Student: A tryptophan, set among other aromatic rings, marks this site on bacterial very short patch repair endonuclease.

The target: MKTDVHSPETRSYNMSQIKGKNTKPELMVRKFLFSQGFRYRLHVKYLPGRPDIVLPKYKTVIFVHGCFWHGHEGCKYFVVPKTRTEWWLNKITDTQRRDDETLFNIKSLGYKVITVWTCELRGKKNERFIALKETIINK

The starting minibinder: QSEEELEKEIESYIELFKIAMSILRDDGLDEERDEFKSDMNELKEKPKDISAEEFLKELAEIFSNYEDFQDIAEFINEYSQ

This is the structural model for those sequences.
Amino acid sequence: MKTDVHSPETRSYNMSQIKGKNTKPELMVRKFLFSQGFRYRLHVKYLPGRPDIVLPKYKTVIFVHGCFWHGHEGCKYFVVPKTRTEWWLNKITDTQRRDDETLFNIKSLGYKVITVWTCELRGKKNERFIALKETIINK
Amino acid sequence: QSEEELEKEIESYIELFKIAMSILRDDGLDEERDEFKSDMNELKEKPKDISAEEFLKELAEIFSNYEDFQDIAEFINEYSQ
């Protein structure tokens, strides 16, 4: 009879490494791009909103958005708690407003913007990746 | 932050956990759901004098171990500090 493989100390360390960067969904997108021969830059600070991924050759930025944090409308992963609902909605709508401003500003600089929602990387991720590649390459 | 506000905050995160459990069940991800539930049960079984701050950190860790819920973990860490 063996004990649990997960310890509180191990779980706490994992928490300290999560700062909204290099999330598992972002890694999935990056691995796909690398496998297709794309060259990209990460977390570019000189662009509005510090896009997760930038492909300079195609003048394209990619955001990988969590469905809860960014309020993915119509998504089953975007469900607002009934407890403190107004507080949750205020935080999420502030994020959505910043996302809209970032989108406008990046497009004003001549970039193509692609948003990948984390729910799209579940179930039908191959279809999403095919569409992603097509959008990057095509105008 | 008052004790009442903190209790409501914790209740809302527990509600998010129950919603996440429903999603995993509806998607047929029974192994992930059982693992997620087991992690939460271990947290609830801890001694009663765990601080709310420590509880929220462990709750965020539980969410962070599941691909679809990592943004919830980030939310808890950002707005619970």

What meets that tryptophan?

Tutor: Target Trp88 meets binder Ser12, Tyr13 and Leu16 from helix 1, and Phe75 from helix 4. All structures and outcomes here are computed, not measured.

Student: The first binder replacement is glutamate 9 to glutamine, in helix 1 against target Arg84. What happens?

Tutor: Predicted affinity increases, making this the working design. Gln9 only grazes target Arg84 and Trp87, but binder Ser12 gains hydrogen bonds to target Thr83, which may explain the benefit.

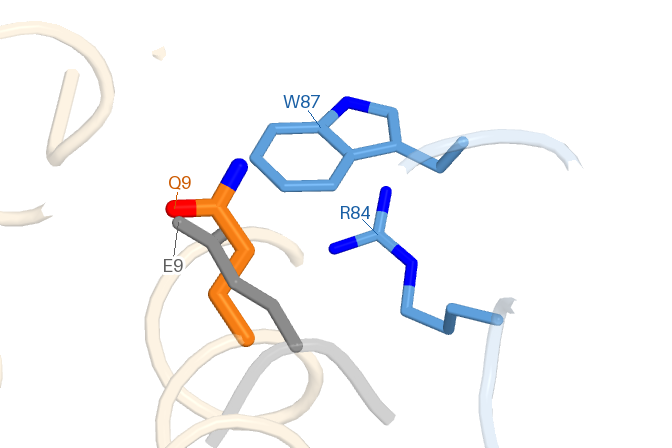
Glutamate 9 to glutamine beside target Arg84 and Trp87, with the old side chain gray, the new orange and target residues blue. Here and below, any dashes link polar atoms that lie close in one sampled model; some don't hold up in repeat predictions, and the text doesn't count them.

Student: Next come lysine 8 to phenylalanine and leucine 24 to isoleucine, in helix 1. The originals brush target Arg84 and Arg122, respectively.

Tutor: Predicted affinity is far lower, and no reliable pose emerges. Such faint contacts don't explain it.

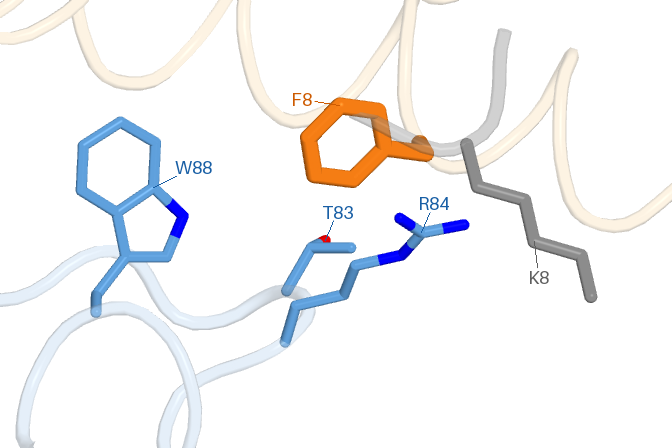
Lysine 8 to phenylalanine near target Thr83, Arg84 and Trp88.

Student: What about phenylalanine 69 to tryptophan, in a loop against target Tyr77, with isoleucine 72 to tyrosine, in helix 4 against target Phe68?

Tutor: The pair is predicted to be very harmful. Placement becomes uncertain; perhaps the larger side chains crowd the target's rings.

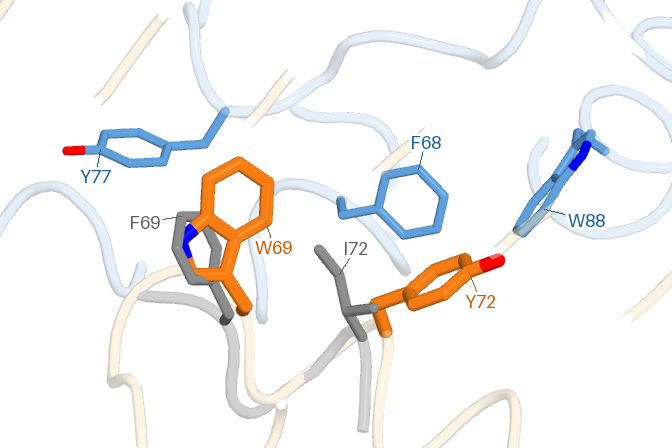
Isoleucine 72 to tyrosine and phenylalanine 69 to tryptophan, overlaid on the earlier pose near target Phe68 and Tyr77.

Student: And serine 12 to leucine, with leucine 24 to phenylalanine? The serine hydrogen-bonds to target Thr83 and Trp88; leucine 24 skims target Arg122.

Tutor: That is a much poorer predicted binder, with no dependable pose. Losing the serine's small, hydrogen-bonding side chain is a plausible cause, though not isolated.

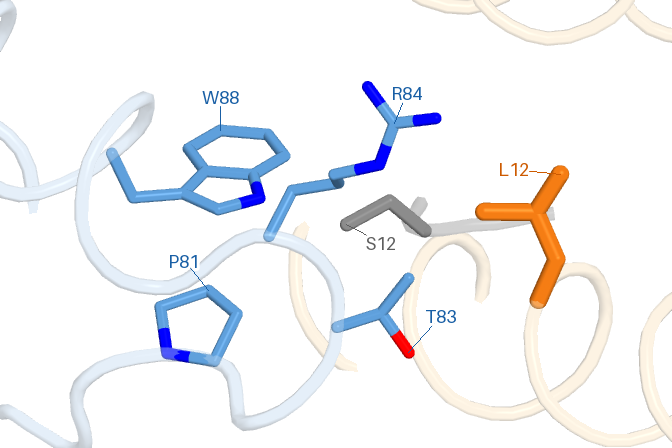
Serine 12 to leucine beside target Thr83 and Trp88.

Student: Lysine 57 to isoleucine changes a helix 3 residue without lasting target contact.

Tutor: It is predicted to be harmless, but brings no gain and isn't kept. Ile57 also stays free, while binder Glu61 and Ser64 gain contacts and Gln70 loses a hydrogen bond.

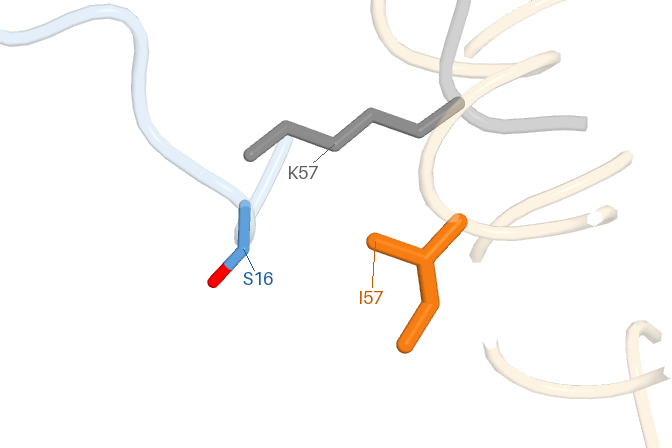
Lysine 57 to isoleucine near target Ser16.

Student: This round combines lysine 8 to histidine, glutamine 9 to aspartate, leucine 16 to phenylalanine and glutamate 74 to glutamine. The first two graze target Arg84, the leucine nestles among target Phe68, Pro81 and Trp88, and the glutamate meets target Trp69.

Tutor: Predicted affinity decreases sharply, leaving the pose unresolved. Phenylalanine may overfill the leucine's hollow, but any of the four could contribute.

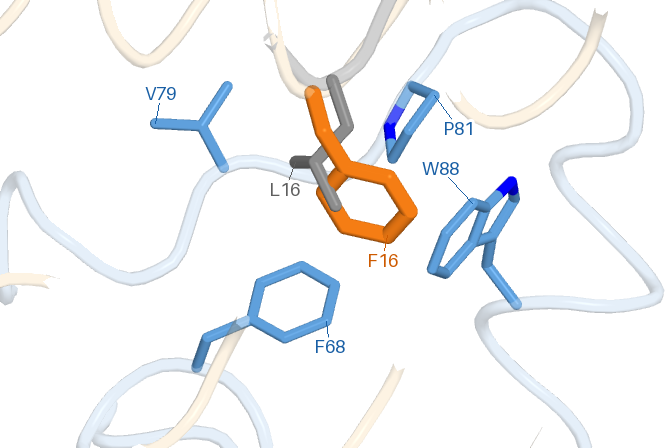
Leucine 16 to phenylalanine, overlaid on the earlier pose among target Phe68, Pro81 and Trp88.

Student: How about glutamate 74 to leucine and phenylalanine 75 to tyrosine, in helix 4? Both touch target Trp69, and the ring also reaches Phe68, Trp87, Trp88 and Lys91.

Tutor: Together they are predicted to be very harmful. No trustworthy pose results, possibly because burying a hydroxyl among those rings is costly.

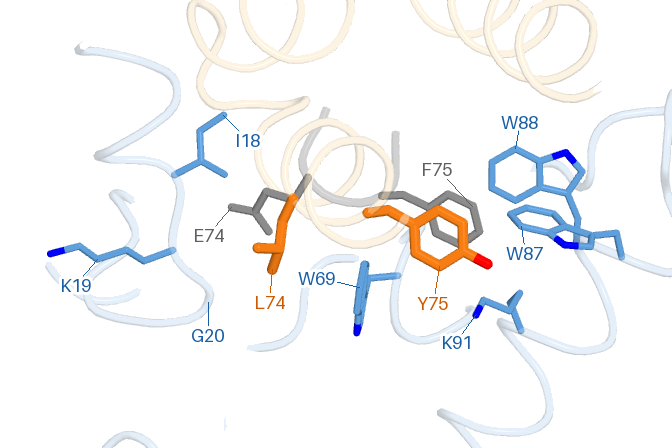
Phenylalanine 75 to tyrosine and glutamate 74 to leucine near target Trp69, Trp87 and Trp88.

Student: Now serine 12 to threonine, aspartate 27 to glutamine, leucine 29 to aspartate and aspartate 71 to asparagine. On the target, the serine bonds to Thr83 and Trp88, aspartate 27 to Lys76 and Tyr77, and aspartate 71 to the backbone of Cys67 through Trp69; the leucine brushes Arg122.

Tutor: Predicted affinity is about unchanged, so the working design stays. The binder sits differently: Thr12 meets target Thr83, Gln27 target Pro25, Asp29 target Lys24, and Asn71 target Trp69 and Lys91. New packing may offset the lost bonds.

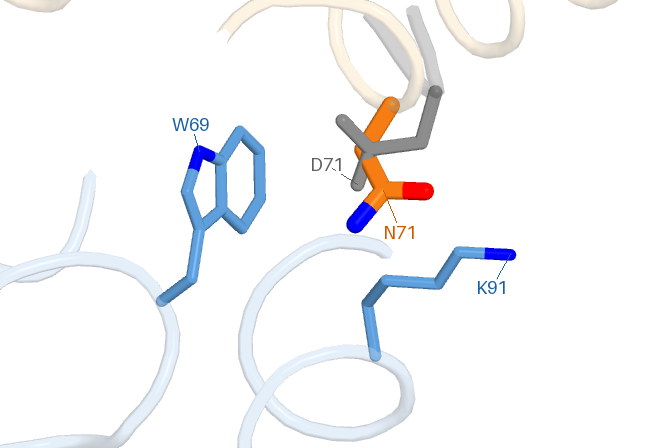
Aspartate 71 to asparagine near target Trp69 and Lys91, with the old binder overlaid on the new pose.

Student: What of glutamate 15 to aspartate and glutamate 78 to serine? The first, in helix 1, hydrogen-bonds to target Lys82 and Thr83; the second, in helix 4, touches target Trp69.

Tutor: Predicted affinity is much lower, without a clear pose. Aspartate may be too short to reach that loop's backbone, though the serine could also matter.

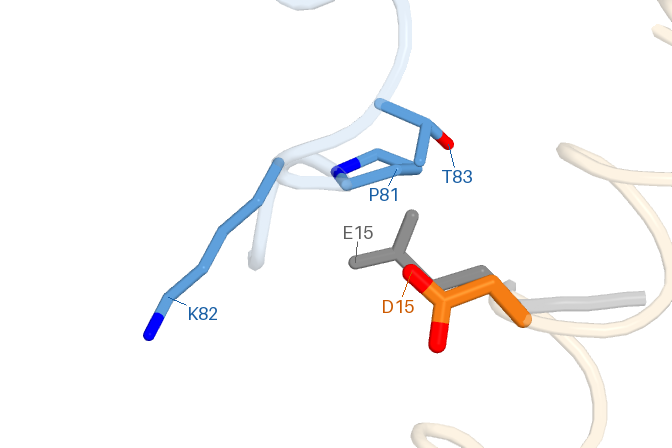
Glutamate 15 to aspartate, overlaid on the earlier pose beside target Pro81, Lys82 and Thr83.

Student: Then glutamate 15 to lysine, isoleucine 19 to proline, aspartate 27 to glutamate and tyrosine 79 to leucine? Their target partners include Thr83, Val79, Lys76 and Trp87, respectively.

Tutor: This is a far poorer predicted binder that cannot be placed reliably. Proline may disrupt helix 1, and lysine cannot accept hydrogen bonds as glutamate does.

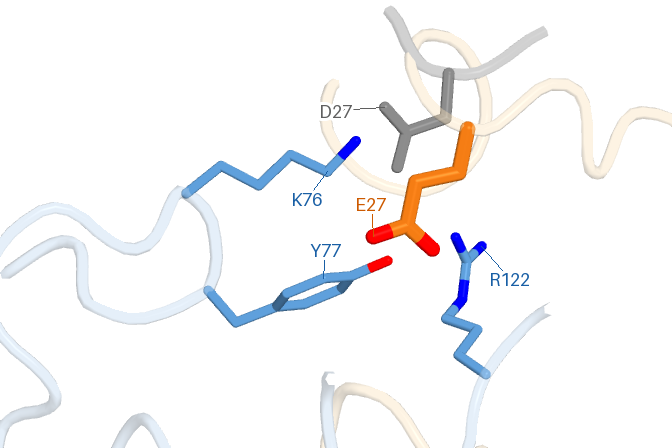
Aspartate 27 to glutamate, overlaid on the earlier pose near target Lys76 and Tyr77.

Student: Consider leucine 16 to methionine, glutamate 32 to leucine, aspartate 68 to asparagine and aspartate 71 to glutamate. Position 16 fills the aromatic hollow, 32 has no regular partner, 68 salt-bridges target Arg122, and 71 bonds to target backbone.

Tutor: Predicted affinity decreases steeply. With no credible pose, I can only suspect that longer side chains fit poorly at 16 and 71.

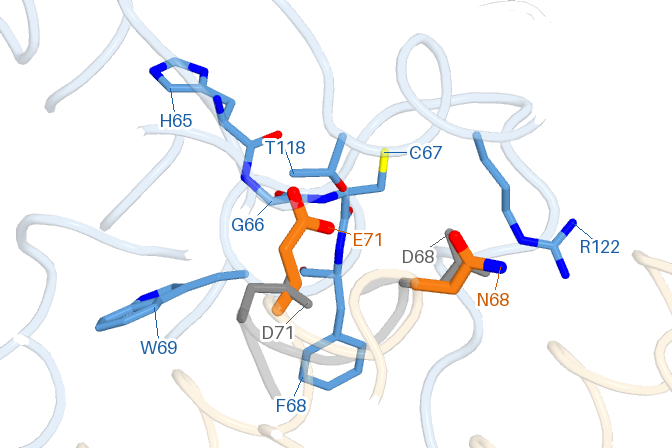
Aspartate 71 to glutamate and aspartate 68 to asparagine, overlaid on the earlier pose near target Phe68, Trp69 and Arg122.

Student: And aspartate 68 to leucine, with asparagine 77 to isoleucine? That loop aspartate touches target Tyr77 and pairs with Arg122; the asparagine, in helix 4, has no steady partner.

Tutor: The pair is predicted to be helpful and joins the working design. Leu68 lies against target Tyr77 and Arg122 without the salt bridge, Ile77 stays free, and binder Tyr79 gains target Trp69. Nonpolar packing may compensate for the lost charge.

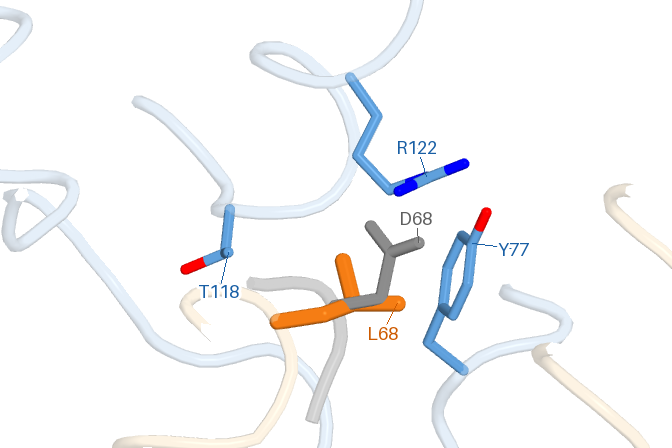
Aspartate 68 to leucine beside target Tyr77, Thr118 and Arg122.

Student: Next are glutamine 9 to methionine, glutamate 67 to aspartate, leucine 68 to glutamine and phenylalanine 75 to methionine. The first two skim the target, the leucine meets target Tyr77 and Arg122, and the phenylalanine sits in the aromatic cluster.

Tutor: Predicted affinity is far lower and the pose indeterminate. Losing leucine and ring packing together could be responsible.

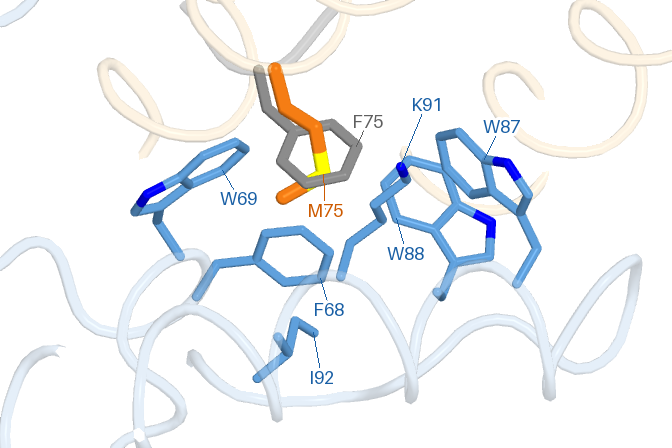
Phenylalanine 75 to methionine among target Phe68, Trp69, Trp87 and Trp88.

Student: What about glutamine 9 to glutamate, isoleucine 19 to valine, isoleucine 77 to serine and tyrosine 79 to leucine? Position 9 grazes target Arg84, 19 covers target Val79 and Pro81, 77 is free, and 79 touches target Trp69, Trp87 and Lys91.

Tutor: They are predicted to be very harmful, yielding no convincing pose. Undoing the first round's gain while trimming two packing residues may add up.

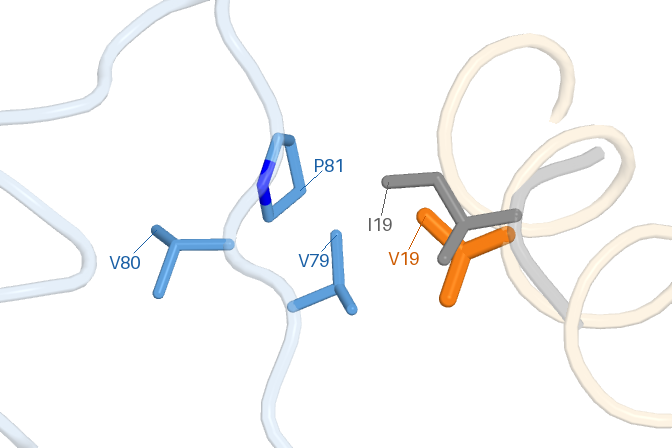
Isoleucine 19 to valine, overlaid on the earlier pose beside target Val79 and Pro81.

Student: Glutamate 11 to lysine and asparagine 65 to lysine, in helices 1 and 3, replace residues without persistent target contacts.

Tutor: The result is a much poorer predicted binder of uncertain placement. Contacts don't explain it, although added positive charge may suit this lysine- and arginine-rich site badly.

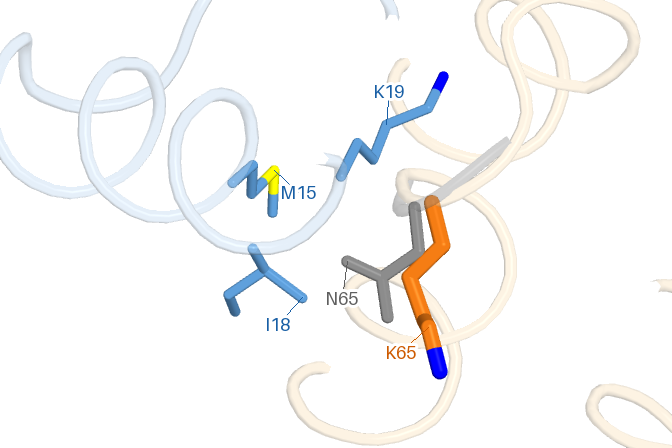
Asparagine 65 to lysine, overlaid on the earlier pose near target Met15, Ile18 and Lys19.

Student: Now glutamine 9 to aspartate, alanine 52 to serine, leucine 68 to aspartate and glutamine 70 to isoleucine. The glutamines brush target Arg84 and Lys24, the alanine is free, and the leucine meets target Tyr77 and Arg122.

Tutor: Predicted affinity decreases. Asp9 and Asp68 form salt bridges to target Arg84 and Arg122, and Ile70 touches target Gln17, but binder Tyr79 leaves target Trp69. The charge pairs apparently don't make up for what is lost.

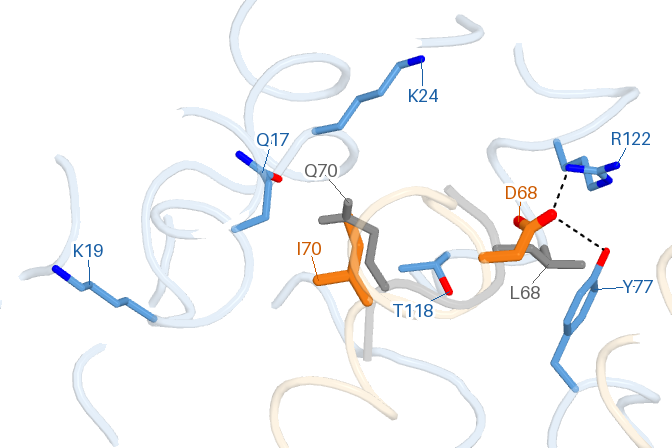
Leucine 68 to aspartate and glutamine 70 to isoleucine near target Gln17, Tyr77 and Arg122.

Student: And isoleucine 19 to alanine, against target Val79 and Pro81, with lysine 57 to isoleucine, at a free position?

Tutor: Predicted affinity is lower. Ala19 keeps only target Val79, Ile57 reaches target Met15, and binder Ser12 loses its bonds to target Thr83. Since Ile57 alone appears harmless earlier, the smaller alanine is the likelier cause.

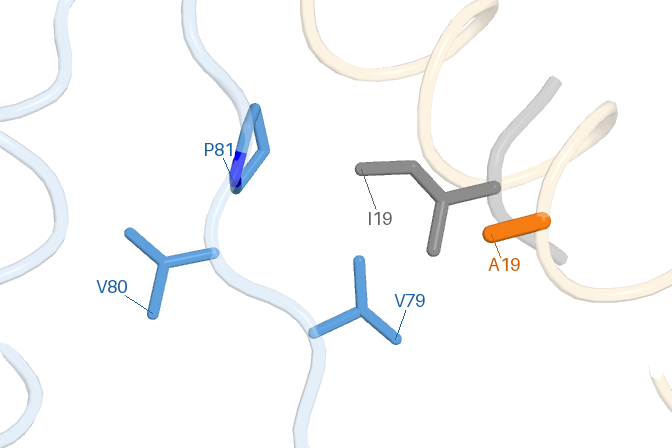
Isoleucine 19 to alanine beside target Val79, Val80 and Pro81.

Student: This round has alanine 20 to glutamine, leucine 29 to glutamate, tyrosine 66 to valine and tyrosine 79 to phenylalanine. Positions 20 and 66 lack steady partners, 29 skims target Arg122, and 79 touches target Trp69, Trp87 and Lys91.

Tutor: Predicted affinity increases greatly, and this becomes the working design. Gln20 grazes target Phe68; the other three hold no lasting contact. The pose shifts, bringing binder Asp30 into a salt bridge with target Arg122 and binder Glu32 against target Lys24. The benefit seems indirect, and no single replacement can claim it.

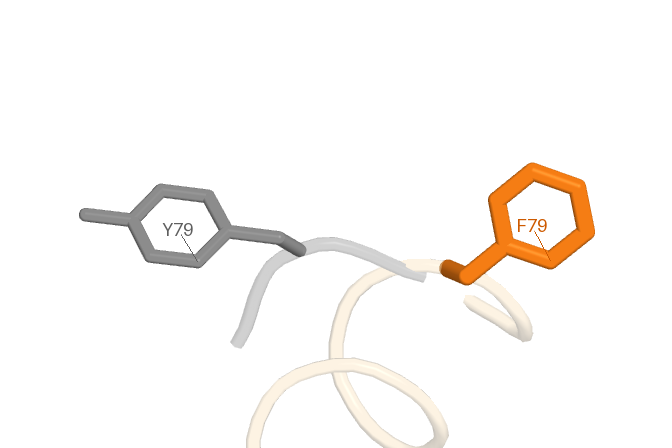
Tyrosine 79 to phenylalanine, with the old binder overlaid on the new pose.

Student: What does glutamate 58 to tryptophan do, at a helix 3 position without a regular target partner?

Tutor: It is predicted to be very harmful. Trp58 only brushes target Arg11, but the pose shifts and binder Glu32 and Glu35 lose target Lys24, which may account for the decline.

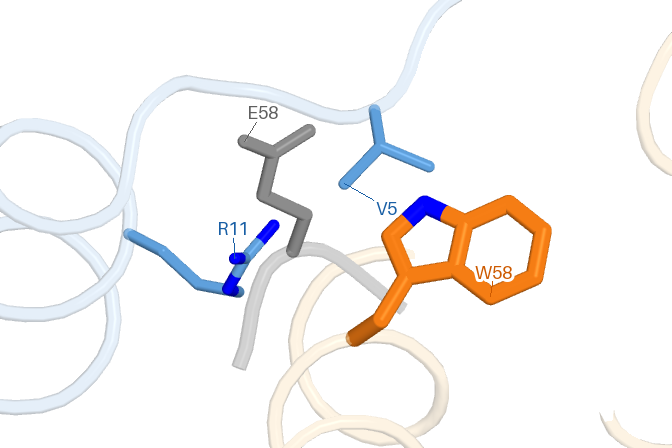
Glutamate 58 to tryptophan near target Val5 and Arg11, with the old binder overlaid on the new pose.

Student: Which design is best overall?

Tutor: The one carrying Gln9, Gln20, Glu29, Val66, Leu68, Ile77 and Phe79, a far better predicted binder than the start, with a confidently modelled interface.

Its sequence: QSEEELEKQIESYIELFKIQMSILRDDGEDEERDEFKSDMNELKEKPKDISAEEFLKELAEIFSNVELFQDIAEFIIEFSQ

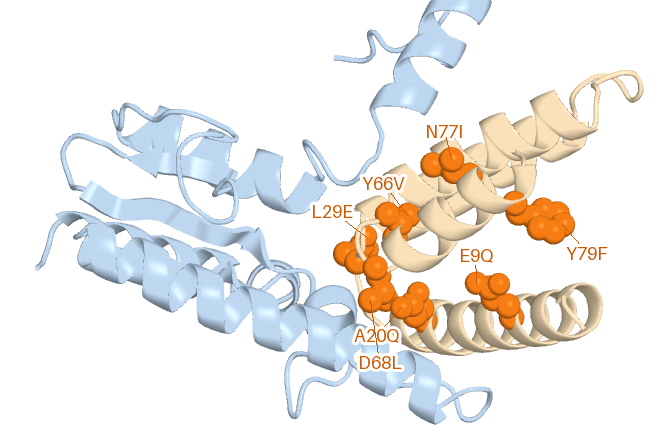
The final complex, with the target pale blue, the binder pale orange and side chains differing from the start as orange spheres.

Student: So what does this target want?

Tutor: The predictions favor binder Ser12 and Glu15 hydrogen-bonding to the target's Thr83 loop, with aliphatic Leu16 and Ile19 covering the target's Phe68, Val79, Pro81 and Trp88. They favor neutral Gln9, nonpolar Leu68 against target Tyr77, and binder acids facing basic target residues: Asp27 at Lys76, Asp30 and Glu32 at Arg122, Glu35 at Lys24, and Asp71 at Lys91. They disfavor tryptophan at binder position 58 and, less certainly because those replacements come in groups, extra bulk against the aromatic cluster, shorter side chains at 15 and 19, proline in helix 1 and added lysines.